# Nanobody substitutions against a bacterial DUF1653 domain-containing protein

Target sequence: MREVKPNTTWRHFKGATAHVITVAKHSETGEELVIYECTNSENTNHKNGIYARPLDMFLSEVDHDKYPDVKQKYRFELQEIKSVVKK

Starting nanobody, numbered sequentially like the target: QVQLQESGGGLVQAGGSLRLSCAGSGRTSIINKRAWFRQAPGKEREFVSSIGVYSGSTVYRDSVKGRFTIARDNAANAVYLQMNSLKPEDTAVYYCAAFDYEDGKVYWGQGTQVTVSS

This is the structural model for those sequences.
């Protein structure tokens, strides 16, 4: 099981980049939501911006019957390596 | 594209325990959440518990917290509901459900009867 941590960068299978801000809990249902900033989203149905997605959707596999040419197993895959200097 | 089959229902005395099972088959990789619902005669179907397929996060109806435990076995494509300290008001047909978040579809099992006698 993959853990979604704040301040990590993930690649969507359509090429967009998700920078995870936090994982929040829906106050009414208790469902966990990934809050992320999306960039490079031109091949997706979403413009760049901040989104909330259910954790179980964020972590899910690509439907390869629907997207047979996609090699990425998961809808979002963690991007390794960035030296980020912030201050 | 997903089939679900419940088992483990039956008759039990108040204070007793039962363990329900829900076997899944078909295209289970598209499923984001598994859940249990129940329906007593003359009442609406009500949520009991859910578990996230990828996260493992659980949610319980308030009236069953501390008595019921939902668990999953991803290798077997199965979900379980351990029901302890059963009360007559737990009497219902119990249904398992599977949620496909992308398409907004819900798949249901046929139900299994749980009867709790006093």
């Amino acid at each position: 099981m993959r853990e979604v941590k704040p301040n990590t960068t993930w690649r969507h299978f359509k090429g967009a980049t998700a920078h995870v801000i936090t994982v929040a809990k829906h106050s009414e249902t208790g469902e966990e939501l990934v809050i992320y900033e999306c960039t490079n989203s031109e091949n997706t149905n979403h413009k760049n911006g901040i989104y909330a997605r259910p954790l179980d959707m964020f972590l899910s596999e690509v439907d390869h019957d629907k997207y047979p040419d996609v090699k990425q197993k998961y809808r979002f895959e963690l991007q390794e390596i960035k030296s980020v200097v912030k201050k | 594209q997903v089939q679900l089959q419940e088992s483990g229902g039956g008759l039990v005395q108040a204070g007793g325990s039962l363990r329900l099972s829900c076997a899944g088959s078909g295209r289970t990789s598209i499923i984001n959440k598994r859940a249990w619902f129940r329906q007593a005669p003359g009442k609406e179907r009500e949520f009991v518990s859910s578990i996230g397929v990828y996260s493992g996060s659980t949610v319980y109806r308030d009236s069953v917290k501390g008595r019921f435990t939902i668990a999953r076995d991803n290798a077997a494509n199965a979900v379980y509901l351990q029901m302890n300290s059963l009360k007559p008001e737990d009497t219902a047909v119990y249904y398992c459900a599977a949620f496909d978040y992308e398409d907004g579809k819900v798949y249901w099992g046929q139900g299994t009867q749980v009867t709790v006698s006093s």

Every structure and binding outcome here comes from computation, not measurement.

## 1. G52S+S57E

Due to G52S+S57E, the predicted interaction is severely undermined, and the variant has no reliable placement. In the starting design's CDR2, G52 grazes target D56 and S57 hydrogen-bonds to target E32. Glutamate could repel E32, or serine could crowd D56. The start remains the running best.

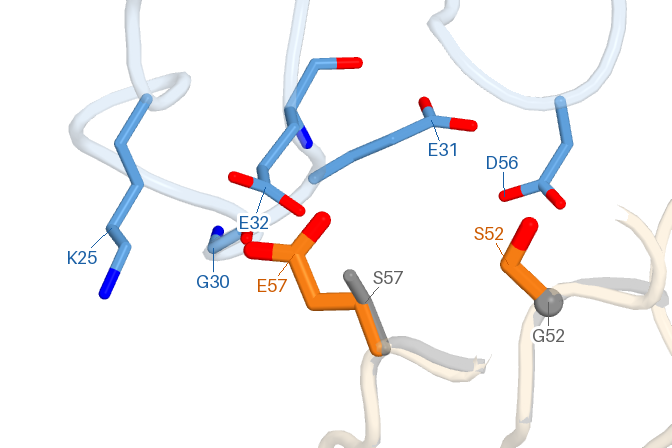
G52S+S57E overlaid on the earlier pose near target E32 and D56, with old side chains gray, new ones orange and target residues blue. Here and below, any dashes link polar atoms that lie close in one sampled model; the description keeps to bonds found in a majority of the models.

## 2. Y54N+S57K

The predicted effect of Y54N+S57K is strongly unfavorable, leaving the binding geometry uncertain. The Y54 ring in CDR2 lies against target L59, S60 and E61, a surface asparagine probably cannot cover. Lysine might complement target E32, but nothing here shows a benefit.

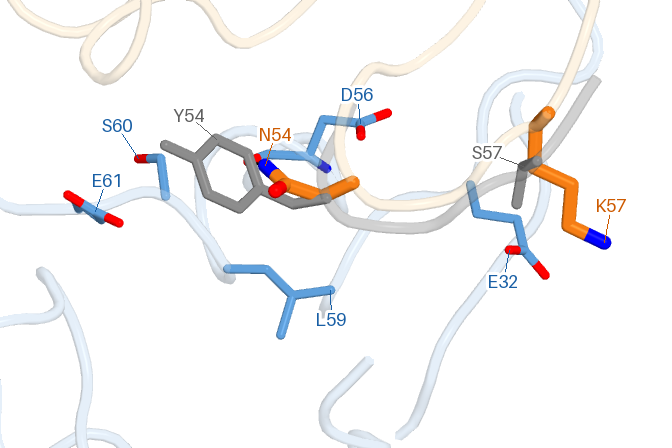
Y54N+S57K with target E32, D56, L59, S60 and E61.

## 3. S55M+S57K

So, S55M+S57K versus the running best: the variant is predicted to bind far more weakly, without a dependable pose. CDR2's S55 rests against target L55 and hydrogen-bonds to target D56 through both backbone and hydroxyl. Methionine removes the hydroxyl and adds bulk, though lysine may share the blame.

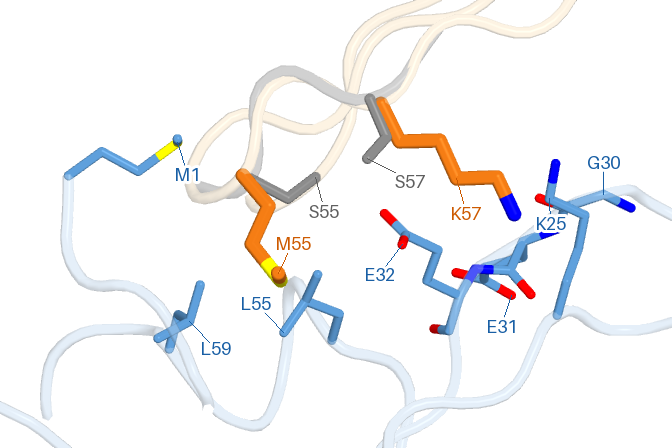
S55M+S57K on the earlier pose near target E32, L55 and L59.

## 4. R27Y+S55N

With R27Y+S55N, the modelled interaction is badly weakened and the docking is unresolved. R27 in CDR1 forms salt bridges with target D63 and D65, which neutral tyrosine cannot replace. Asparagine is polar, but may not reproduce serine's fit against target D56.

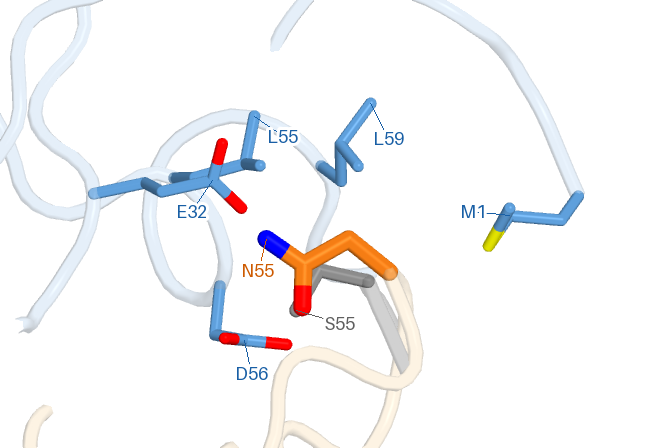
S55N on the earlier pose beside target L55 and D56.

## 5. N32Y+S57G

N32Y+S57G comes out roughly neutral for predicted binding, so the running best stands. In CDR1, Y32 gives up asparagine's hydrogen bond to the target D56 backbone but lies against both D56 and M57. G57 loses the bond to target E32.

In CDR3, Y101 leaves target E31 and P54 and meets R75, while E102 settles against target D63. The new packing may offset the lost hydrogen bonds.

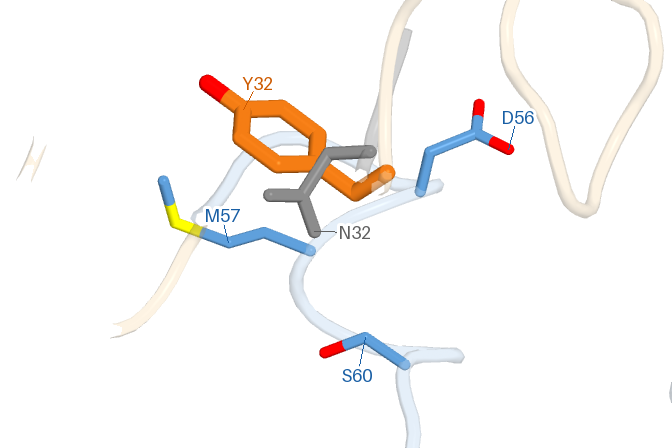
N32Y with target D56, M57 and S60.

## 6. G52N+S55A

Against the running best, G52N+S55A is predicted to bind much more weakly, and no convincing complex emerges. Both positions face target D56. Asparagine adds a side chain where there may be no room, and alanine removes a hydrogen-bonding hydroxyl.

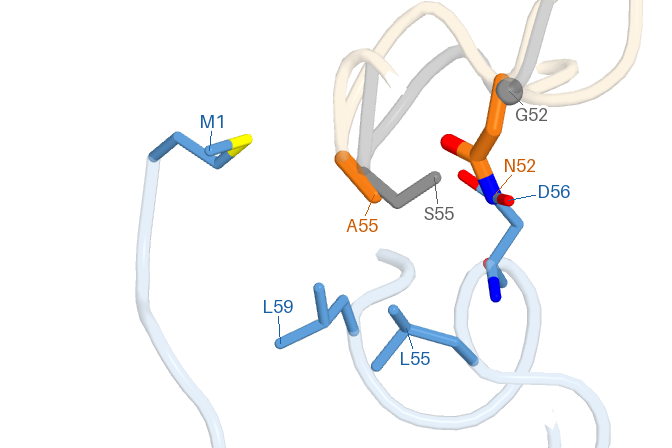
G52N+S55A on the earlier pose around target L55 and D56.

## 7. I30N+Y101R

Due to I30N+Y101R, predicted binding falls sharply and the nanobody's placement is unclear. I30 in CDR1 only brushes target D63, whereas Y101 hydrogen-bonds to target E31 and covers P54 and M57. Losing that ring against nonpolar residues seems the likelier cause.

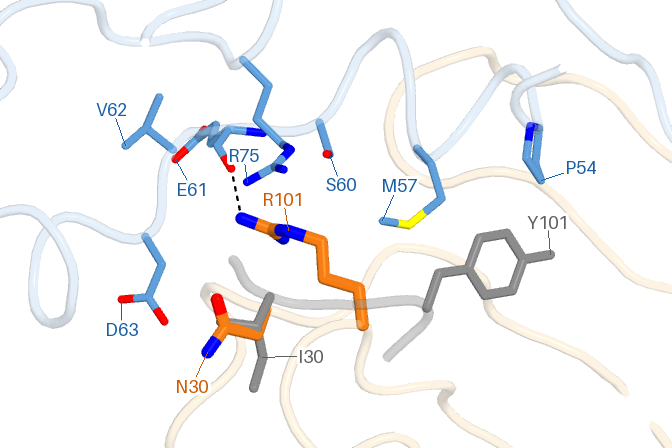
I30N+Y101R near target P54, M57, D63 and R75.

## 8. R27S+Y54L

R27S+Y54L is strongly unfavorable for predicted binding and yields no trustworthy pose. Serine cannot keep the salt bridges to target D63 and D65. Leucine is hydrophobic but lacks tyrosine's flat face for target L59, S60 and E61. Either loss could be responsible.

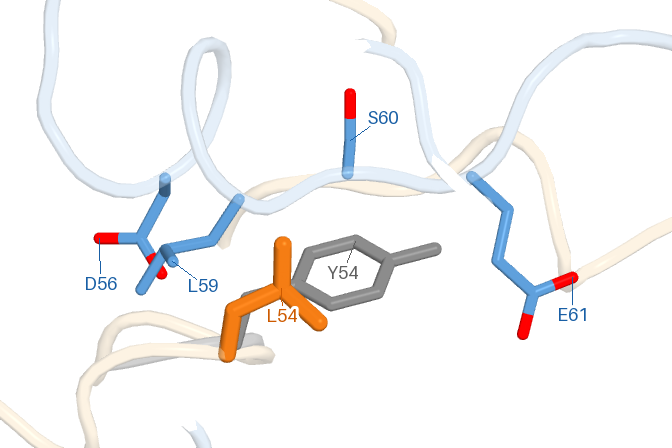
Y54L on the earlier pose beside target L59, S60 and E61.

## 9. V53F+Y54K

So, V53F+Y54K versus the running best: far weaker predicted binding, with the geometry unsettled. Both original residues hydrogen-bond to target D56 through their backbones. Phenylalanine's bulk might displace that stretch of CDR2, while lysine removes the ring beside target L59.

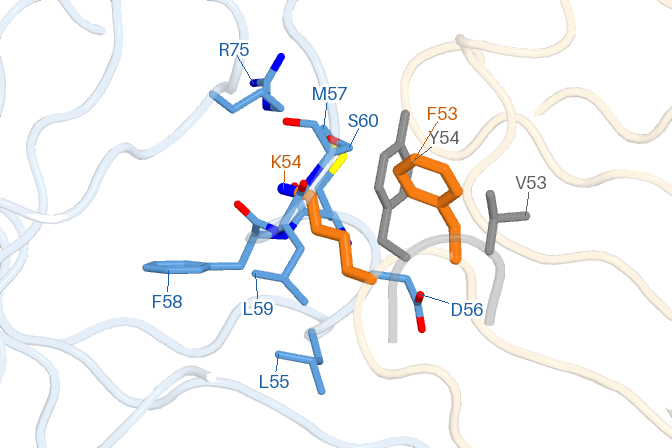
V53F+Y54K on the earlier pose near target D56, L59 and S60.

## 10. I30V+V59I

With I30V+V59I, the predicted interaction is reinforced, and this becomes the running best. V30 brushes target D63 much as isoleucine does. In CDR2, V59 only skims target T29 and G30, but the longer I59 sits against the target strand at G30 and E31. That extra reach plausibly explains the gain, though neither substitution is tested alone.

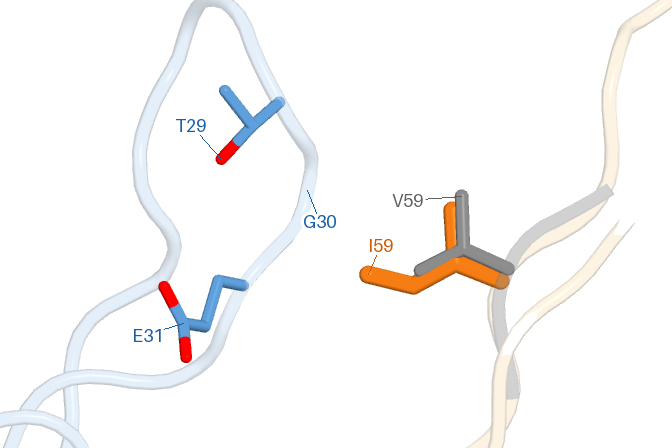
V59I with target T29, G30 and E31.

## 11. S29A+V30I

The predicted effect of S29A+V30I is unfavorable, so the nanobody keeps S29 and V30. In CDR1, A29 grazes target E61 just as serine does, and I30 makes fuller contact with target D63 than valine. These contacts do not explain the decline.

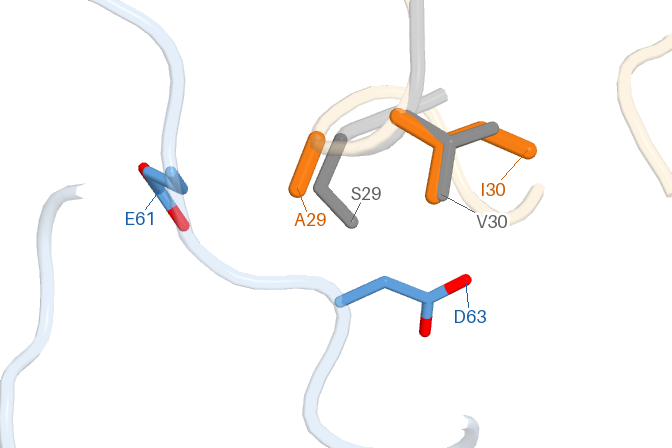
S29A+V30I with target E61 and D63.

## 12. N32A+S55A

Compared with the running best, N32A+S55A is predicted to bind far more weakly. A32 touches target D56 and M57, and A55 retains the contact with target L55 and the backbone bond to D56. However, both side-chain hydrogen bonds to D56 disappear.

Y101 also loses its bond to target E31 and shifts from P54 toward S60, E61 and R75, while E102 leaves target M57. Since step 5 tolerates losing N32, the S55 hydroxyl is the stronger suspect, although tyrosine may compensate there in a way alanine cannot.

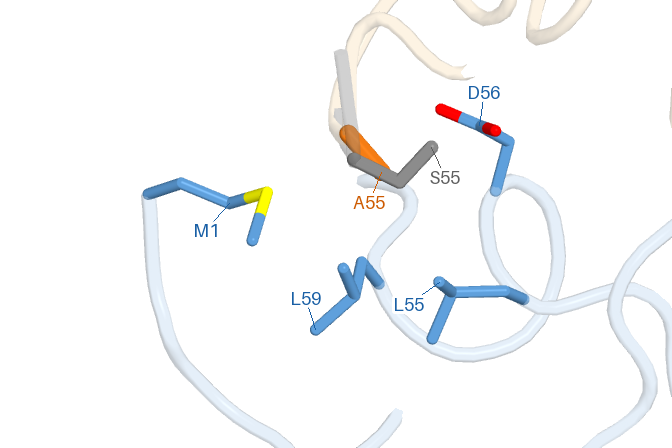
S55A with target M1, L55, D56 and L59.

## 13. I59T+E102R

Due to I59T+E102R, the modelled interaction is heavily undermined. T59 no longer holds contact with target G30 and E31. E102 sits near the like-charged target D63, and arginine turns that into a salt bridge, but sacrifices the bridges to target K66 and R75 and the contact with M57.

N32 also loses packing against target D56, and Y54 loses a hydrogen bond that the running best makes to the target E61 backbone. Relieving the repulsion apparently cannot repay these losses.

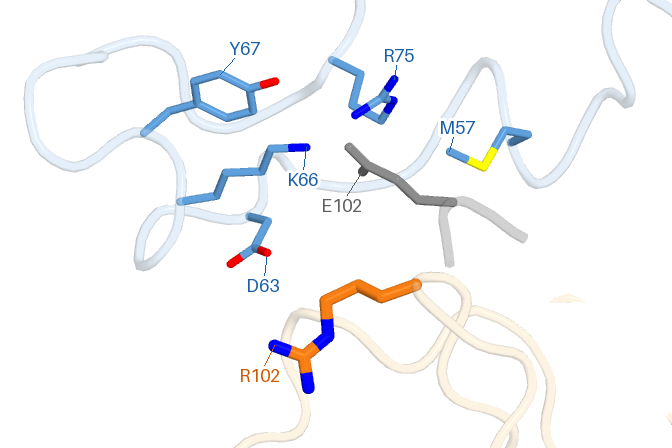
E102R with target M57, D63, K66 and R75.

## 14. Y54K+G56L

Y54K+G56L is highly unfavorable for predicted binding, and no credible arrangement results. Lysine again removes the ring lying on target L59, S60 and E61. G56 only grazes target M1, but leucine could strain CDR2 where glycine allows flexibility.

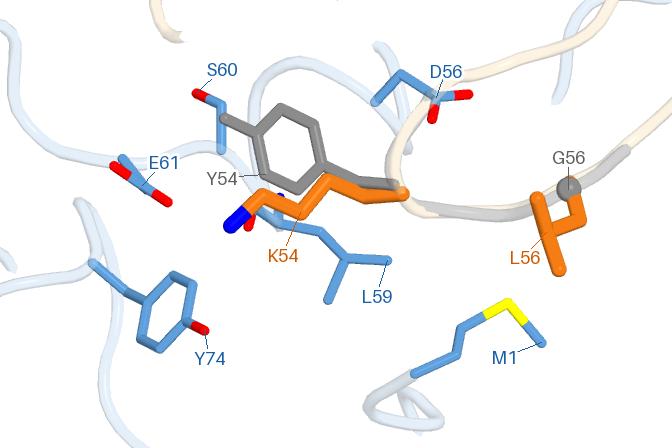
Y54K+G56L on the earlier pose near target M1, L59 and E61.

## 15. Y54W+S57Q

So, Y54W+S57Q versus the running best: the variant is predicted to bind tighter and takes its place. W54 keeps the backbone bond to target D56 and spreads its larger ring over D56, L59, S60 and E61, though tyrosine's bond to the E61 backbone goes.

Q57 hydrogen-bonds to the target backbone at G30 and E32 and lies along E32, while I59 loses contact with target G30. A broader ring and a longer, neutral polar side chain both look well suited, but their contributions cannot be separated.

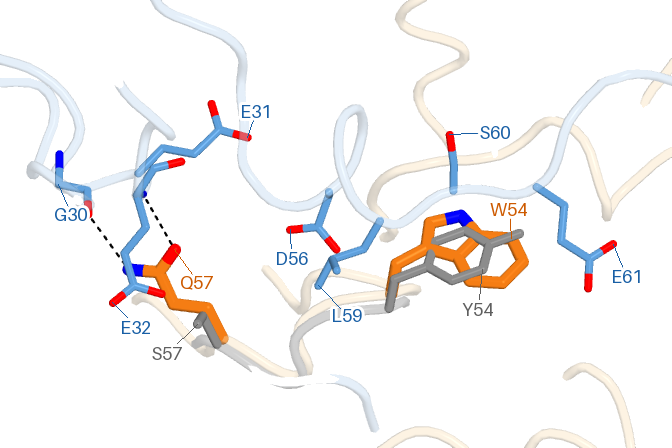
Y54W+S57Q with target G30, E32, D56, L59, S60 and E61.

## 16. G52S+I59F

With G52S+I59F, predicted binding drops steeply and the pose becomes uncertain. Phenylalanine may be too large for isoleucine's place against target E31. G52S also appears in step 1 with a similar outcome, hinting that even serine crowds target D56.

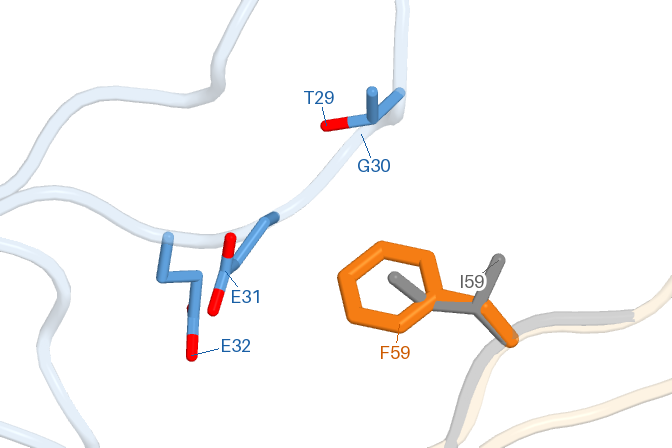
I59F on the earlier pose beside target G30, E31 and E32.

## 17. G52F+V53I

The predicted effect of G52F+V53I is strongly unfavorable, with no dependable docking. Isoleucine is a modest change that could in principle keep V53's backbone bond to target D56. Replacing the neighboring glycine with a bulky ring is the likelier problem.

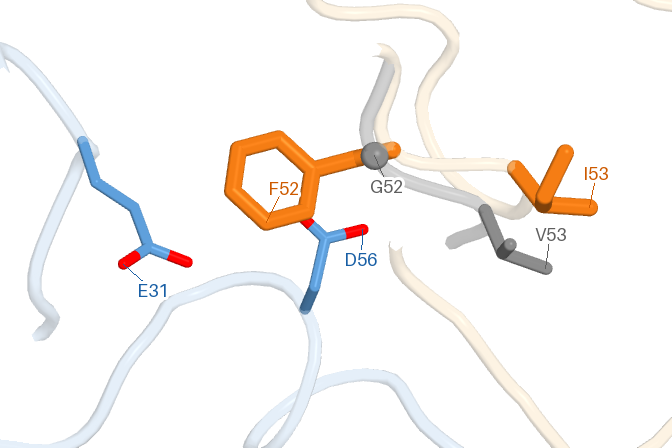
G52F+V53I on the earlier pose near target E31 and D56.

## 18. W54Y+S55L

Against the running best, W54Y+S55L is predicted to bind much more weakly and cannot be placed reliably. Tyrosine covers target L59, S60 and E61 in earlier designs, so suspicion falls mainly on leucine, which has no hydroxyl to offer target D56.

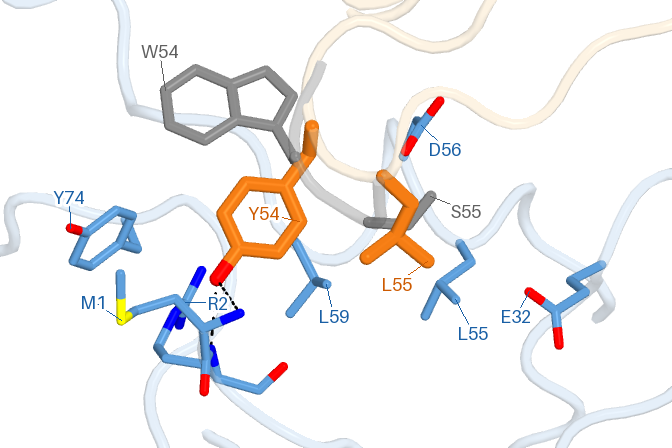
W54Y+S55L with target L55, D56 and L59.

## 19. G52K+D103E

Due to G52K+D103E, the predicted interaction is severely undermined and its geometry unresolved. CDR3's D103 forms a salt bridge with target K66 at the start but now only brushes it, and glutamate preserves the charge. Lysine more likely does the damage, crowding target D56 despite the complementary charge.

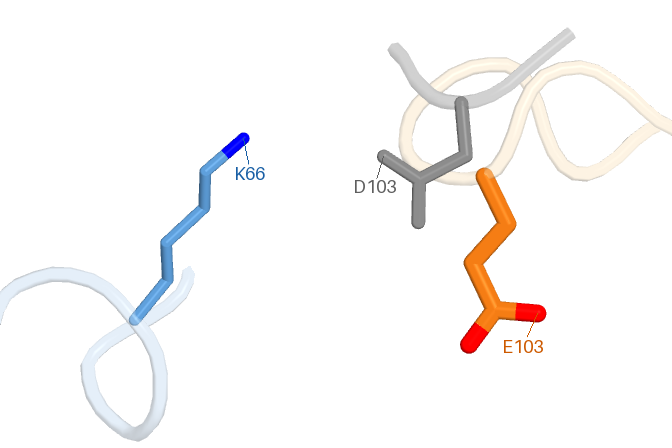
D103E on the earlier pose beside target K66.

## What the predictions favor

The best design comes from step 15 and carries I30V+Y54W+S57Q+V59I. Its predicted binding is far better than the start's, with moderate confidence in the modelled interface.

Final sequence: QVQLQESGGGLVQAGGSLRLSCAGSGRTSVINKRAWFRQAPGKEREFVSSIGVWSGQTIYRDSVKGRFTIARDNAANAVYLQMNSLKPEDTAVYYCAAFDYEDGKVYWGQGTQVTVSS

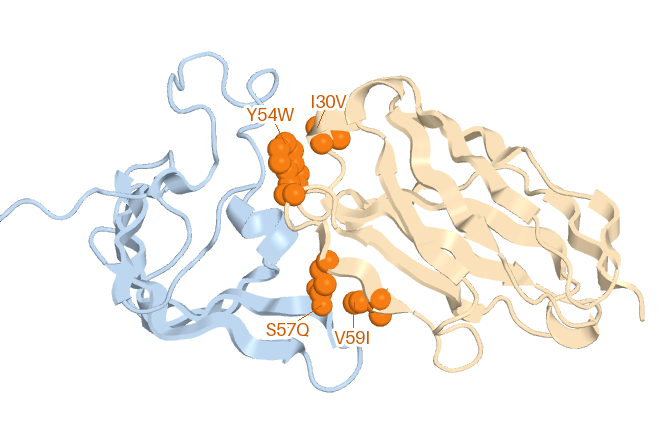
The final complex, with the target pale blue, the nanobody pale orange and the side chains that differ from the start as orange spheres.

The predictions center on target D56, held by the backbones of nanobody V53, W54 and S55 and by the S55 hydroxyl. N32 binds its backbone, though tyrosine there is tolerated alongside S57G. Position 54 appears to need a large aromatic ring over target L59, S60 and E61.

Along the target's G30 to E32 strand, the predictions favor a neutral hydrogen bonder such as glutamine at nanobody position 57 and a medium-sized hydrophobe such as isoleucine at 59. Elsewhere they favor keeping aromatic Y101 on target E31, P54 and M57, positive R27 by target D63 and D65, and negative E102 by target K66 and R75.

Substitutions all come in pairs, so individual preferences are inferred. Still, the predictions argue against replacing nanobody G52 or S55, removing the ring at 54 or 101, putting a charge at 57, or adding lysine or arginine simply because an acidic target residue is nearby.